# Mutations in a minibinder against a Planococcaceae DUF3888 domain-containing protein

Target, a DUF3888 domain-containing protein from Planococcaceae: MRKIIFIFCMLLLPTDAHGILPKGTKENLLEDATKTNATERITRELLIEEAFLRSMSGEISNSIKDYYGEIWLYFLPRITKVTKNEAEDNFDVTVQVVTYQRAIMPPYGLETVTFRIPGYKVLNFQHKEIKEGDLPEDEFNLDVK

Starting minibinder: SFREGLELNQNIAIEKRKEAEEEKKELGGLITEEALQERLLEIDKEAAEKIFDHVFELRLANQ

A model of the two together, with the target as the first chain:
């Protein structure tokens, strides 16, 4: 009884339908679907990062002002690290930005800031000077290749 | 390219800042120093917003 049922189920598989289609066409369709799904995930992740970074502009600006003692602006924001703190049900998010004082001109600062969310407390602020106005374009994924 | 967008927005900001400074010089006491500094900051903030758009567009294009 059980052996006969297994044989029936295997005979009902629609293998012949796949064999009718050109094999290269089927494999191309599966590969294209896989690439599309991966691209959609990457795009979603980039849009989530953008939305988060834009929502954080006040907190980022305040941390920079607290460091310099005066208003400095920033561009080139990115998230470098996200850590979930399971015990406290919060997140530590590290953001890196390039700062400037006037007209997006050097001198530039490279600021690395860790926020605790919710609450947006600054846990760490690290400053590094960007020498000779060299921007870290590769790290910020800015060039189309 | 990123550099082309950066230079464009730098030049726009520099030119707008120059115009605001020249207006203060021409109108003198009619424009306070505080009003000029607020305008310059506004110009620089607008430049930052344009660069944000440019950067995120490039990141999406570079996937």
């Amino acid at each position: 009884m059980r052996k006969i049922i297994f044989i029936f189920c295997m005979l009902l598989l629609p293998t012949d339908a796949h064999g009718i289609l050109p094999k290269g066409t089927k494999e191309n369709l599966l590969e294209d679907a896989t690439k599309t799904n991966a691209t959609e995930r990457i795009t979603r992740e980039l849009l989530i990062e953008e939305a988060f970074l834009r929502s954080m502009s006040g907190e980022i600006s305040n941390s920079i002002k607290d460091y310099y003692g005066e208003i400095w602006l920033y561009f080139l924001p990115r998230i470098t690290k996200v850590t979930k703190n399971e015990a406290e049900d919060n997140f530590d998010v590290t953001v890196q930005v390039v700062t400037y004082q006037r007209a997006i001109m050097p001198p530039y600062g490279l600021e690395t800031v860790t926020f605790r969310i919710p609450g947006y407390k600054v846990l760490n602020f690290q400053h590094k000077e960007i020498k000779e106005g060299d921007l870290p374009e590769d790290e910020f994924n800015l060039d189309v290749k | 390219s990123f550099r082309e967008g950066l230079e464009l927005n730098q030049n726009i900001a520099i030119e707008k800042r120059k115009e605001a400074e020249e207006e203060k010089k021409e109108l003198g006491g009619l424009i306070t120093e505080e009003a000029l500094q607020e305008r310059l900051l506004e110009i620089d903030k607008e430049a930052a917003e344009k660069i944000f758009d440019h950067v995120f567009e490039l990141r999406l294009a570079n996937q």

Nothing here is measured: all structures and all effects on binding are a model's predictions.

## Mid-helix positions on the binder

The first mutant, with the starting design as the reference, is I51F in binder helix 2, where isoleucine packs against the target's F75 and I104. The mutation is computed to be favorable and becomes part of the reference. The phenylalanine keeps F75 and trades I104 for L76, while binder V55 gains target F140 and binder L6 and A47 lose their packing on I104. An aromatic ring probably fills this nonpolar patch better than a short, branched side chain.

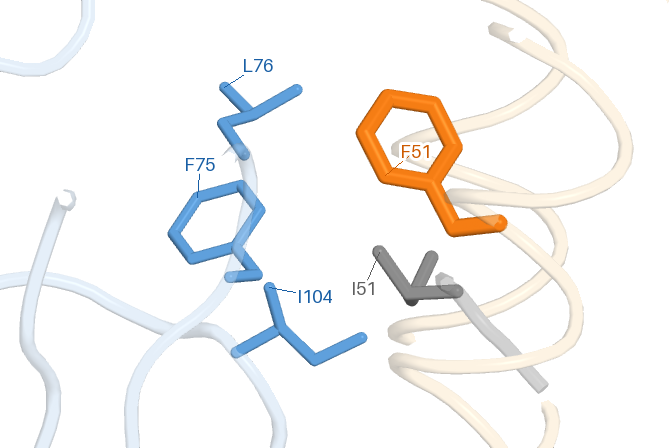
I51F beside target F75, L76 and I104, with the old side chain in gray, the new one in orange and target residues in blue. Throughout, dashed lines are the polar contacts of just the one model drawn; some don't hold up in repeat predictions, and the text doesn't count them.

N9Q lengthens a helix 1 amide that only grazes target I104. Predicted affinity is essentially unchanged, and the reference keeps N9. Glutamine makes the same marginal contact, so the extra methylene seems to find nothing useful.

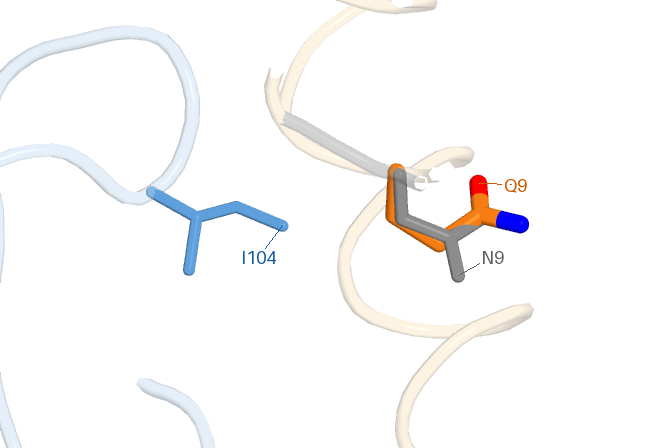
N9Q next to target I104.

E42A removes a helix 2 carboxylate that has no lasting contact with the target. The mutant ranks level with the reference and is set aside. Alanine has no partner either, suggesting that this charge matters little to the interface.

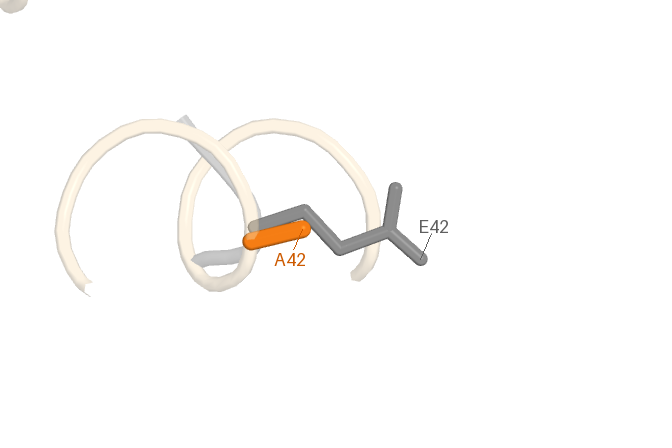
E42A, with no target residue near enough to show.

Binder E49, in helix 2, forms a salt bridge with target R54, and E49M replaces it with an uncharged side chain. The mutation is computed to be neutral and is not kept. Methionine merely brushes R54, so the ion pair appears dispensable, as solvent-exposed ones often are.

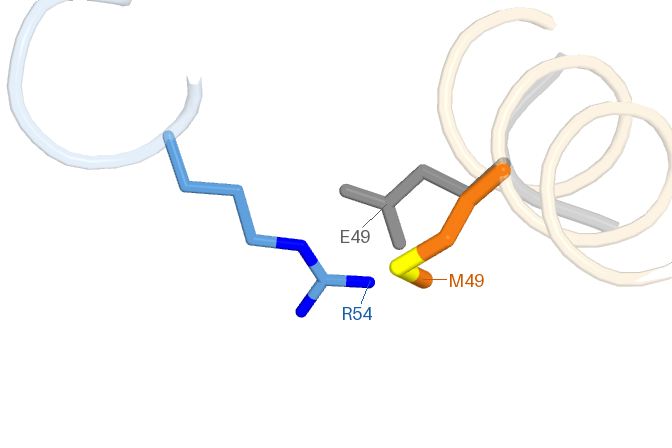
Binder mutation E49M with target R54.

## The target's R102–M105 loop and the binder's periphery

R17D reverses a charge in helix 1, where the binder's arginine packs against target R102 despite their like charges. Predicted affinity falls sharply, and R17 stays. The aspartate scarcely reaches R102 or A103 and forms no salt bridge. Packing by the long arginine side chain may be worth more than the repulsion costs, and aspartate is also a poor helix former. An opposite charge is evidently not enough.

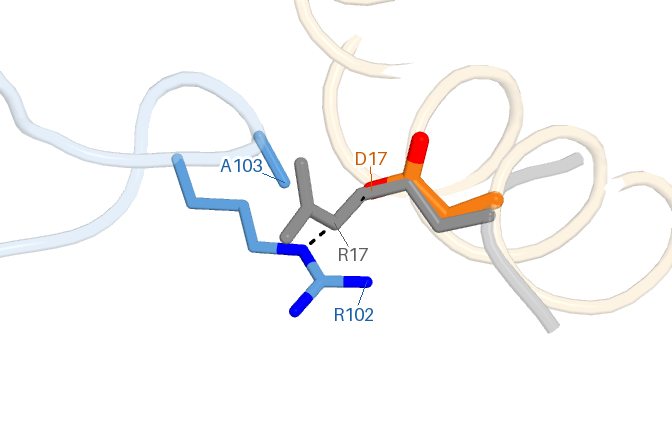
R17D near target R102 and A103.

K24F puts an aromatic ring in place of a helix 1 lysine that lacks any steady target contact. It comes out even in the prediction and is not adopted. The ring also finds no partner, so its hydrophobic surface presumably goes unused.

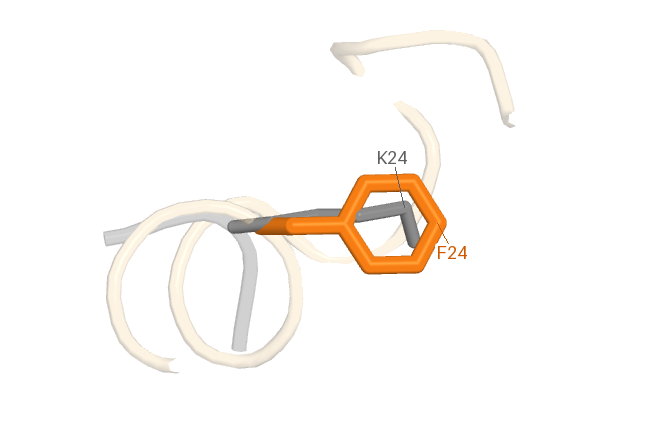
K24F, with no target residue within drawing distance.

Q10R alters a helix 1 glutamine that packs on the target's I104 and M105 and hydrogen-bonds to the I104 backbone and to Y108. The mutant ranks lower, so the reference retains Q10. Arginine preserves the hydrogen bonds and the M105 contact, and adds a salt bridge to target E132. However, it no longer packs on I104, and binder F56 loses target L46 and L47 farther along the interface. The longer side chain may shift the binder enough to outweigh the new ion pair.

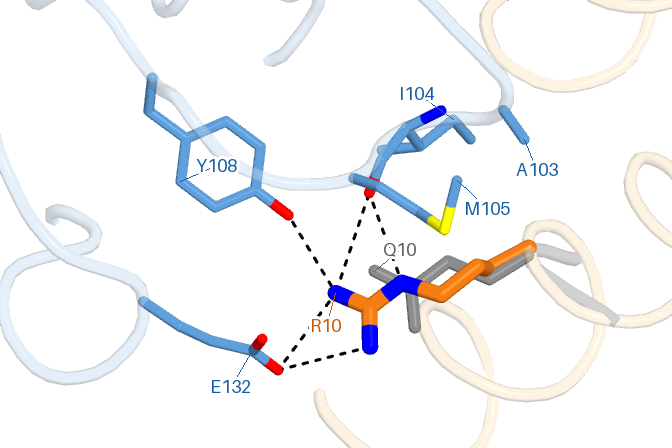
Q10R among target A103, I104, M105, Y108 and E132.

N9Y tries a large aromatic residue in place of the asparagine that skims target I104. The ranking hardly moves, and N9 again remains. Even tyrosine makes only glancing contact, which, together with N9Q, suggests a tolerant position at the rim of the interface.

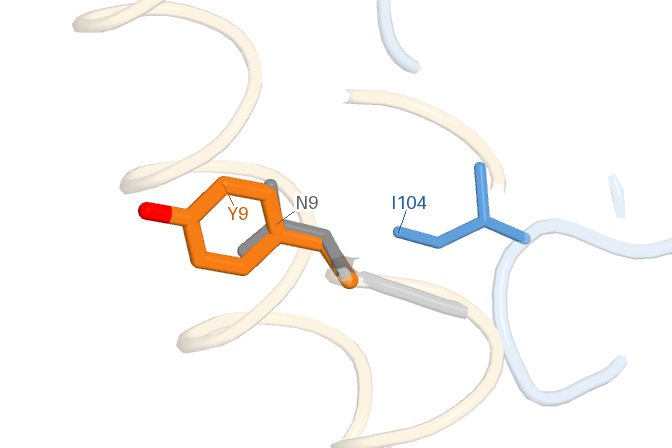
N9Y next to target I104.

D44E extends an acidic side chain in helix 2. The aspartate packs on target L73 and R102 and hydrogen-bonds to the backbone of A103, while its own backbone bonds to target Y100. The mutation is computed to be unfavorable and is dropped. Glutamate keeps the packing and the A103 bond, but the Y100 bond disappears and binder L41 and K45 come away from L73. Since the charge is the same, the likely cause is length: the extra methylene may hold this end of the helix off the target.

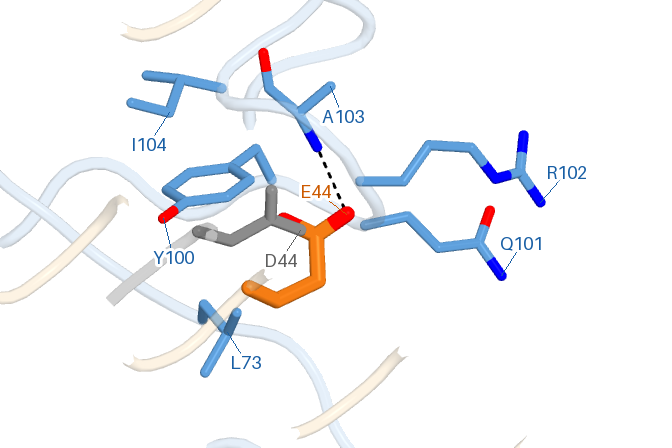
D44E with target L73, Y100, Q101, R102, A103 and I104.

## Around target L142 and F75

L58V shortens a leucine near the end of helix 2 that rests on target L142. Predicted affinity holds steady, and the reference keeps leucine. Valine still packs on L142, so either aliphatic side chain seems sufficient.

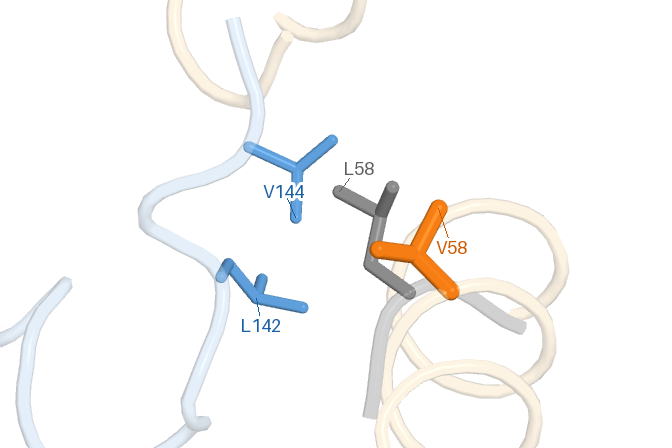
L58V beside target L142 and V144.

L6F enlarges a helix 1 leucine that lies in light contact with the target's F75, I104, E132 and L135. This mutant comes out far behind in the prediction and is discarded. The ring packs against each of those residues, but binder Q10 loses its hydrogen bond to target Y108. The space may be too tight for phenylalanine, with the added contacts reflecting crowding that disturbs the neighboring polar bond.

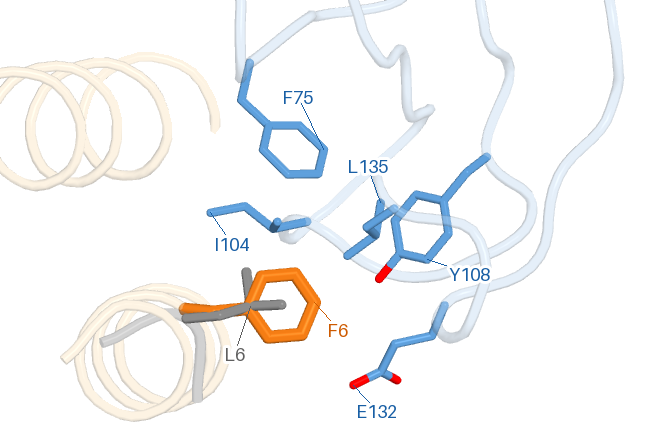
L6F surrounded by target F75, I104, Y108, E132 and L135.

A48I adds a branched side chain in helix 2, where alanine just touches target Y74, F75, Y100 and I104. It ranks much lower, and A48 is retained. Isoleucine packs on F75, Y100 and I104, while binder D44 loses its backbone bond to Y100 and binder F51 loses target L76. The helix probably lies so close to the target here that added bulk acts as a wedge.

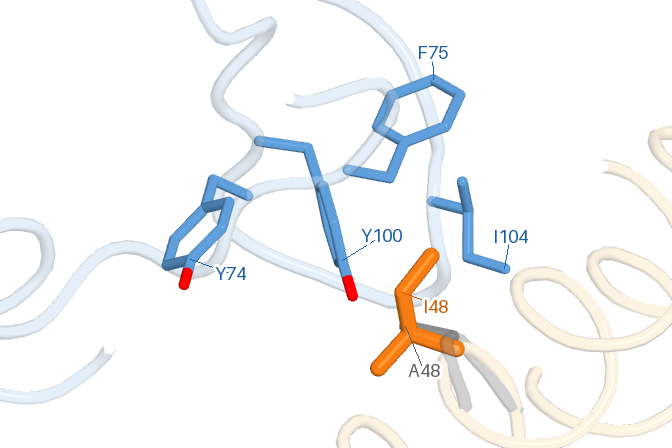
A48I with target Y74, F75, Y100 and I104, the old binder superposed on the new pose.

F52D exchanges a helix 2 phenylalanine, which packs on target E50 and P77, for a small acidic residue. Predicted affinity rises, and I51F/F52D becomes the reference. The aspartate packs on target F75 and hydrogen-bonds to the backbone of L76, and binder A48 now settles against target Y100. A short side chain that satisfies an exposed backbone group seems to suit this spot better than a bulky ring, and may let the helix sit closer.

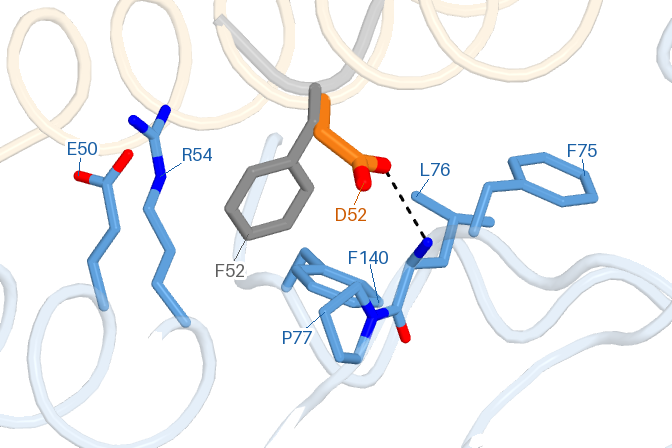
F52D with target E50, R54, F75, L76, P77 and F140.

## Outer positions and the length of helix 2

E49Y revisits binder E49, which in the present reference has no persistent target contact. The mutation is computed to make little difference and is not carried forward. Tyrosine packs on target R54, and binder A47 gains target I104, without evident benefit. As with E49M, the ranking seems insensitive to how this position meets R54.

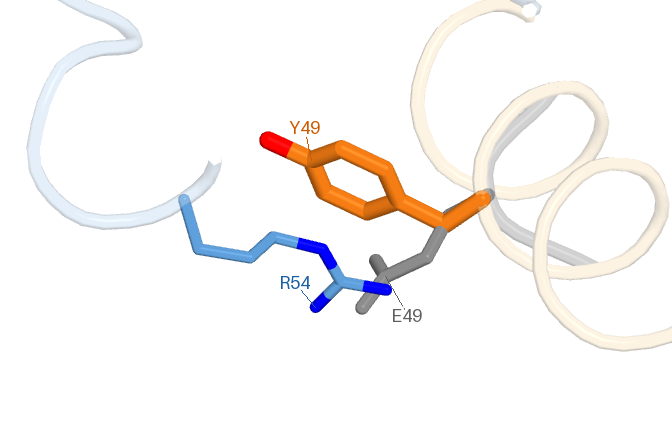
Binder mutation E49Y with target R54.

E21K flips the charge of a helix 1 glutamate that makes no steady contact with the target. The mutant ranks alongside the reference, which is left as it is. Lysine is equally unengaged, and the site is probably too remote for its charge to matter much.

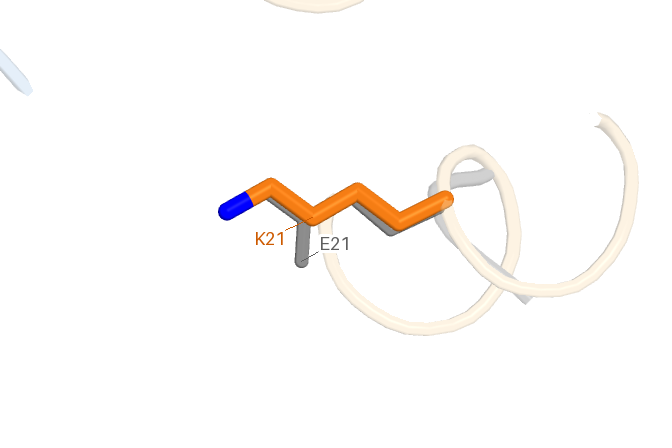
E21K, with no target residue close enough to appear.

R59N shortens a helix 2 arginine that packs on target L46 and F140 and forms a salt bridge with the target's E49. Predicted affinity stays about the same, so R59 remains. Asparagine keeps the packing and hydrogen-bonds to the F140 backbone, while the salt bridge goes and binder L58 loses target L142. The gain and the losses may roughly cancel.

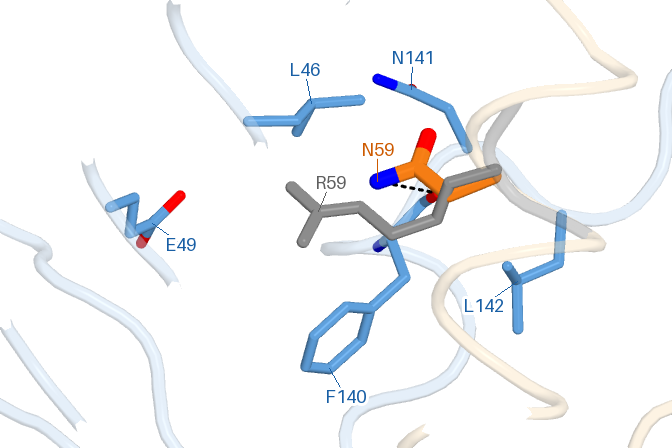
R59N with the target's L46, E49, F140, N141 and L142.

A48G removes the methyl group that now packs on target Y100 and I104. The mutant comes out neither ahead nor behind in the prediction, and alanine is kept. Glycine has only faint contact with F75, Y100 and I104, but binder L6 and A47 gain packing on I104, perhaps in compensation. Taken with A48I, this suggests that staying small matters more at position 48 than making contacts.

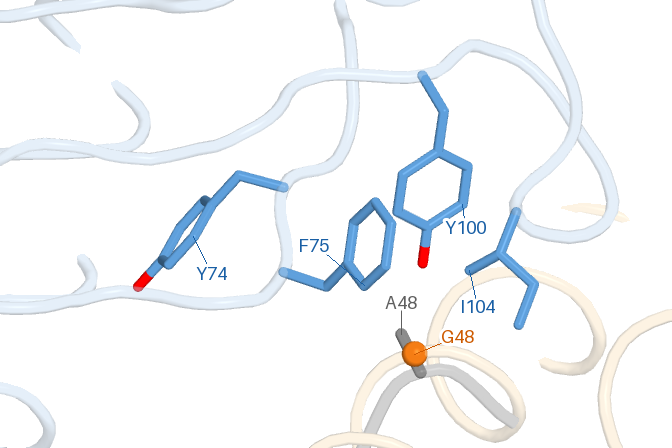
A48G near target Y74, F75, Y100 and I104.

F56Q makes a polar residue of the helix 2 phenylalanine that lies on target L46 and L47. The mutation is computed to be about neutral and is not taken up. Glutamine hydrogen-bonds to the L46 backbone and to target E50, on which it also packs, and binder Q63 picks up L46. These interactions plausibly stand in for the lost aromatic packing.

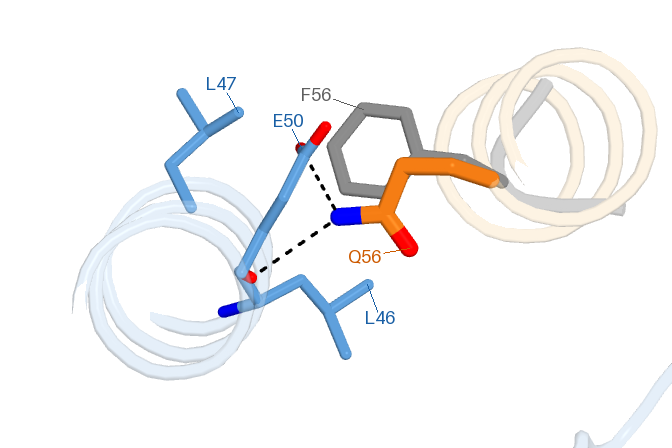
F56Q beside target L46, L47 and E50.

## The interface as a whole

The best design is I51F/F52D, which ranks far higher than the starting design and has a confidently predicted interface.

Final sequence: SFREGLELNQNIAIEKRKEAEEEKKELGGLITEEALQERLLEIDKEAAEKFDDHVFELRLANQ

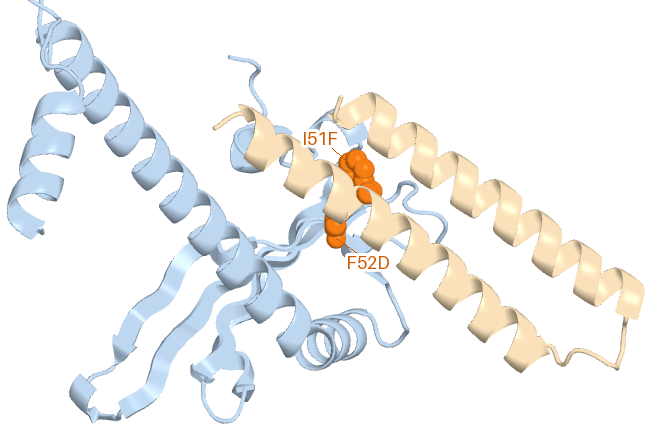
The final complex, with the target in pale blue, the binder in pale orange and the side chains that differ from the start as orange spheres.

The predictions favor a binder whose helix 2 lies close along target F75 and L76, with an aromatic ring at position 51 and a short hydrogen-bonding residue, aspartate, at 52. Position 48 should stay as small as alanine or glycine, and position 44 prefers aspartate to the longer glutamate. In helix 1, glutamine at 10 holds the target's I104, M105 and Y108, a long arginine at 17 lies against target R102, and leucine suits position 6 better than phenylalanine. Binder F2, L41 and V55 add nonpolar packing, and R3 and N62 add polar bonds, though none of these is tested by mutation.

Other positions are more forgiving. Binder residues 56 and 59 can trade their contacts for hydrogen bonds, 58 accepts valine, and the mutations tried at 9, 21, 24, 42 and 49 make little difference. The predictions argue against extra bulk at 6 and 48, longer side chains at 10 and 44, and aspartate at 17. An added contact or a seemingly complementary charge is not expected to help when it costs existing packing or hydrogen bonds.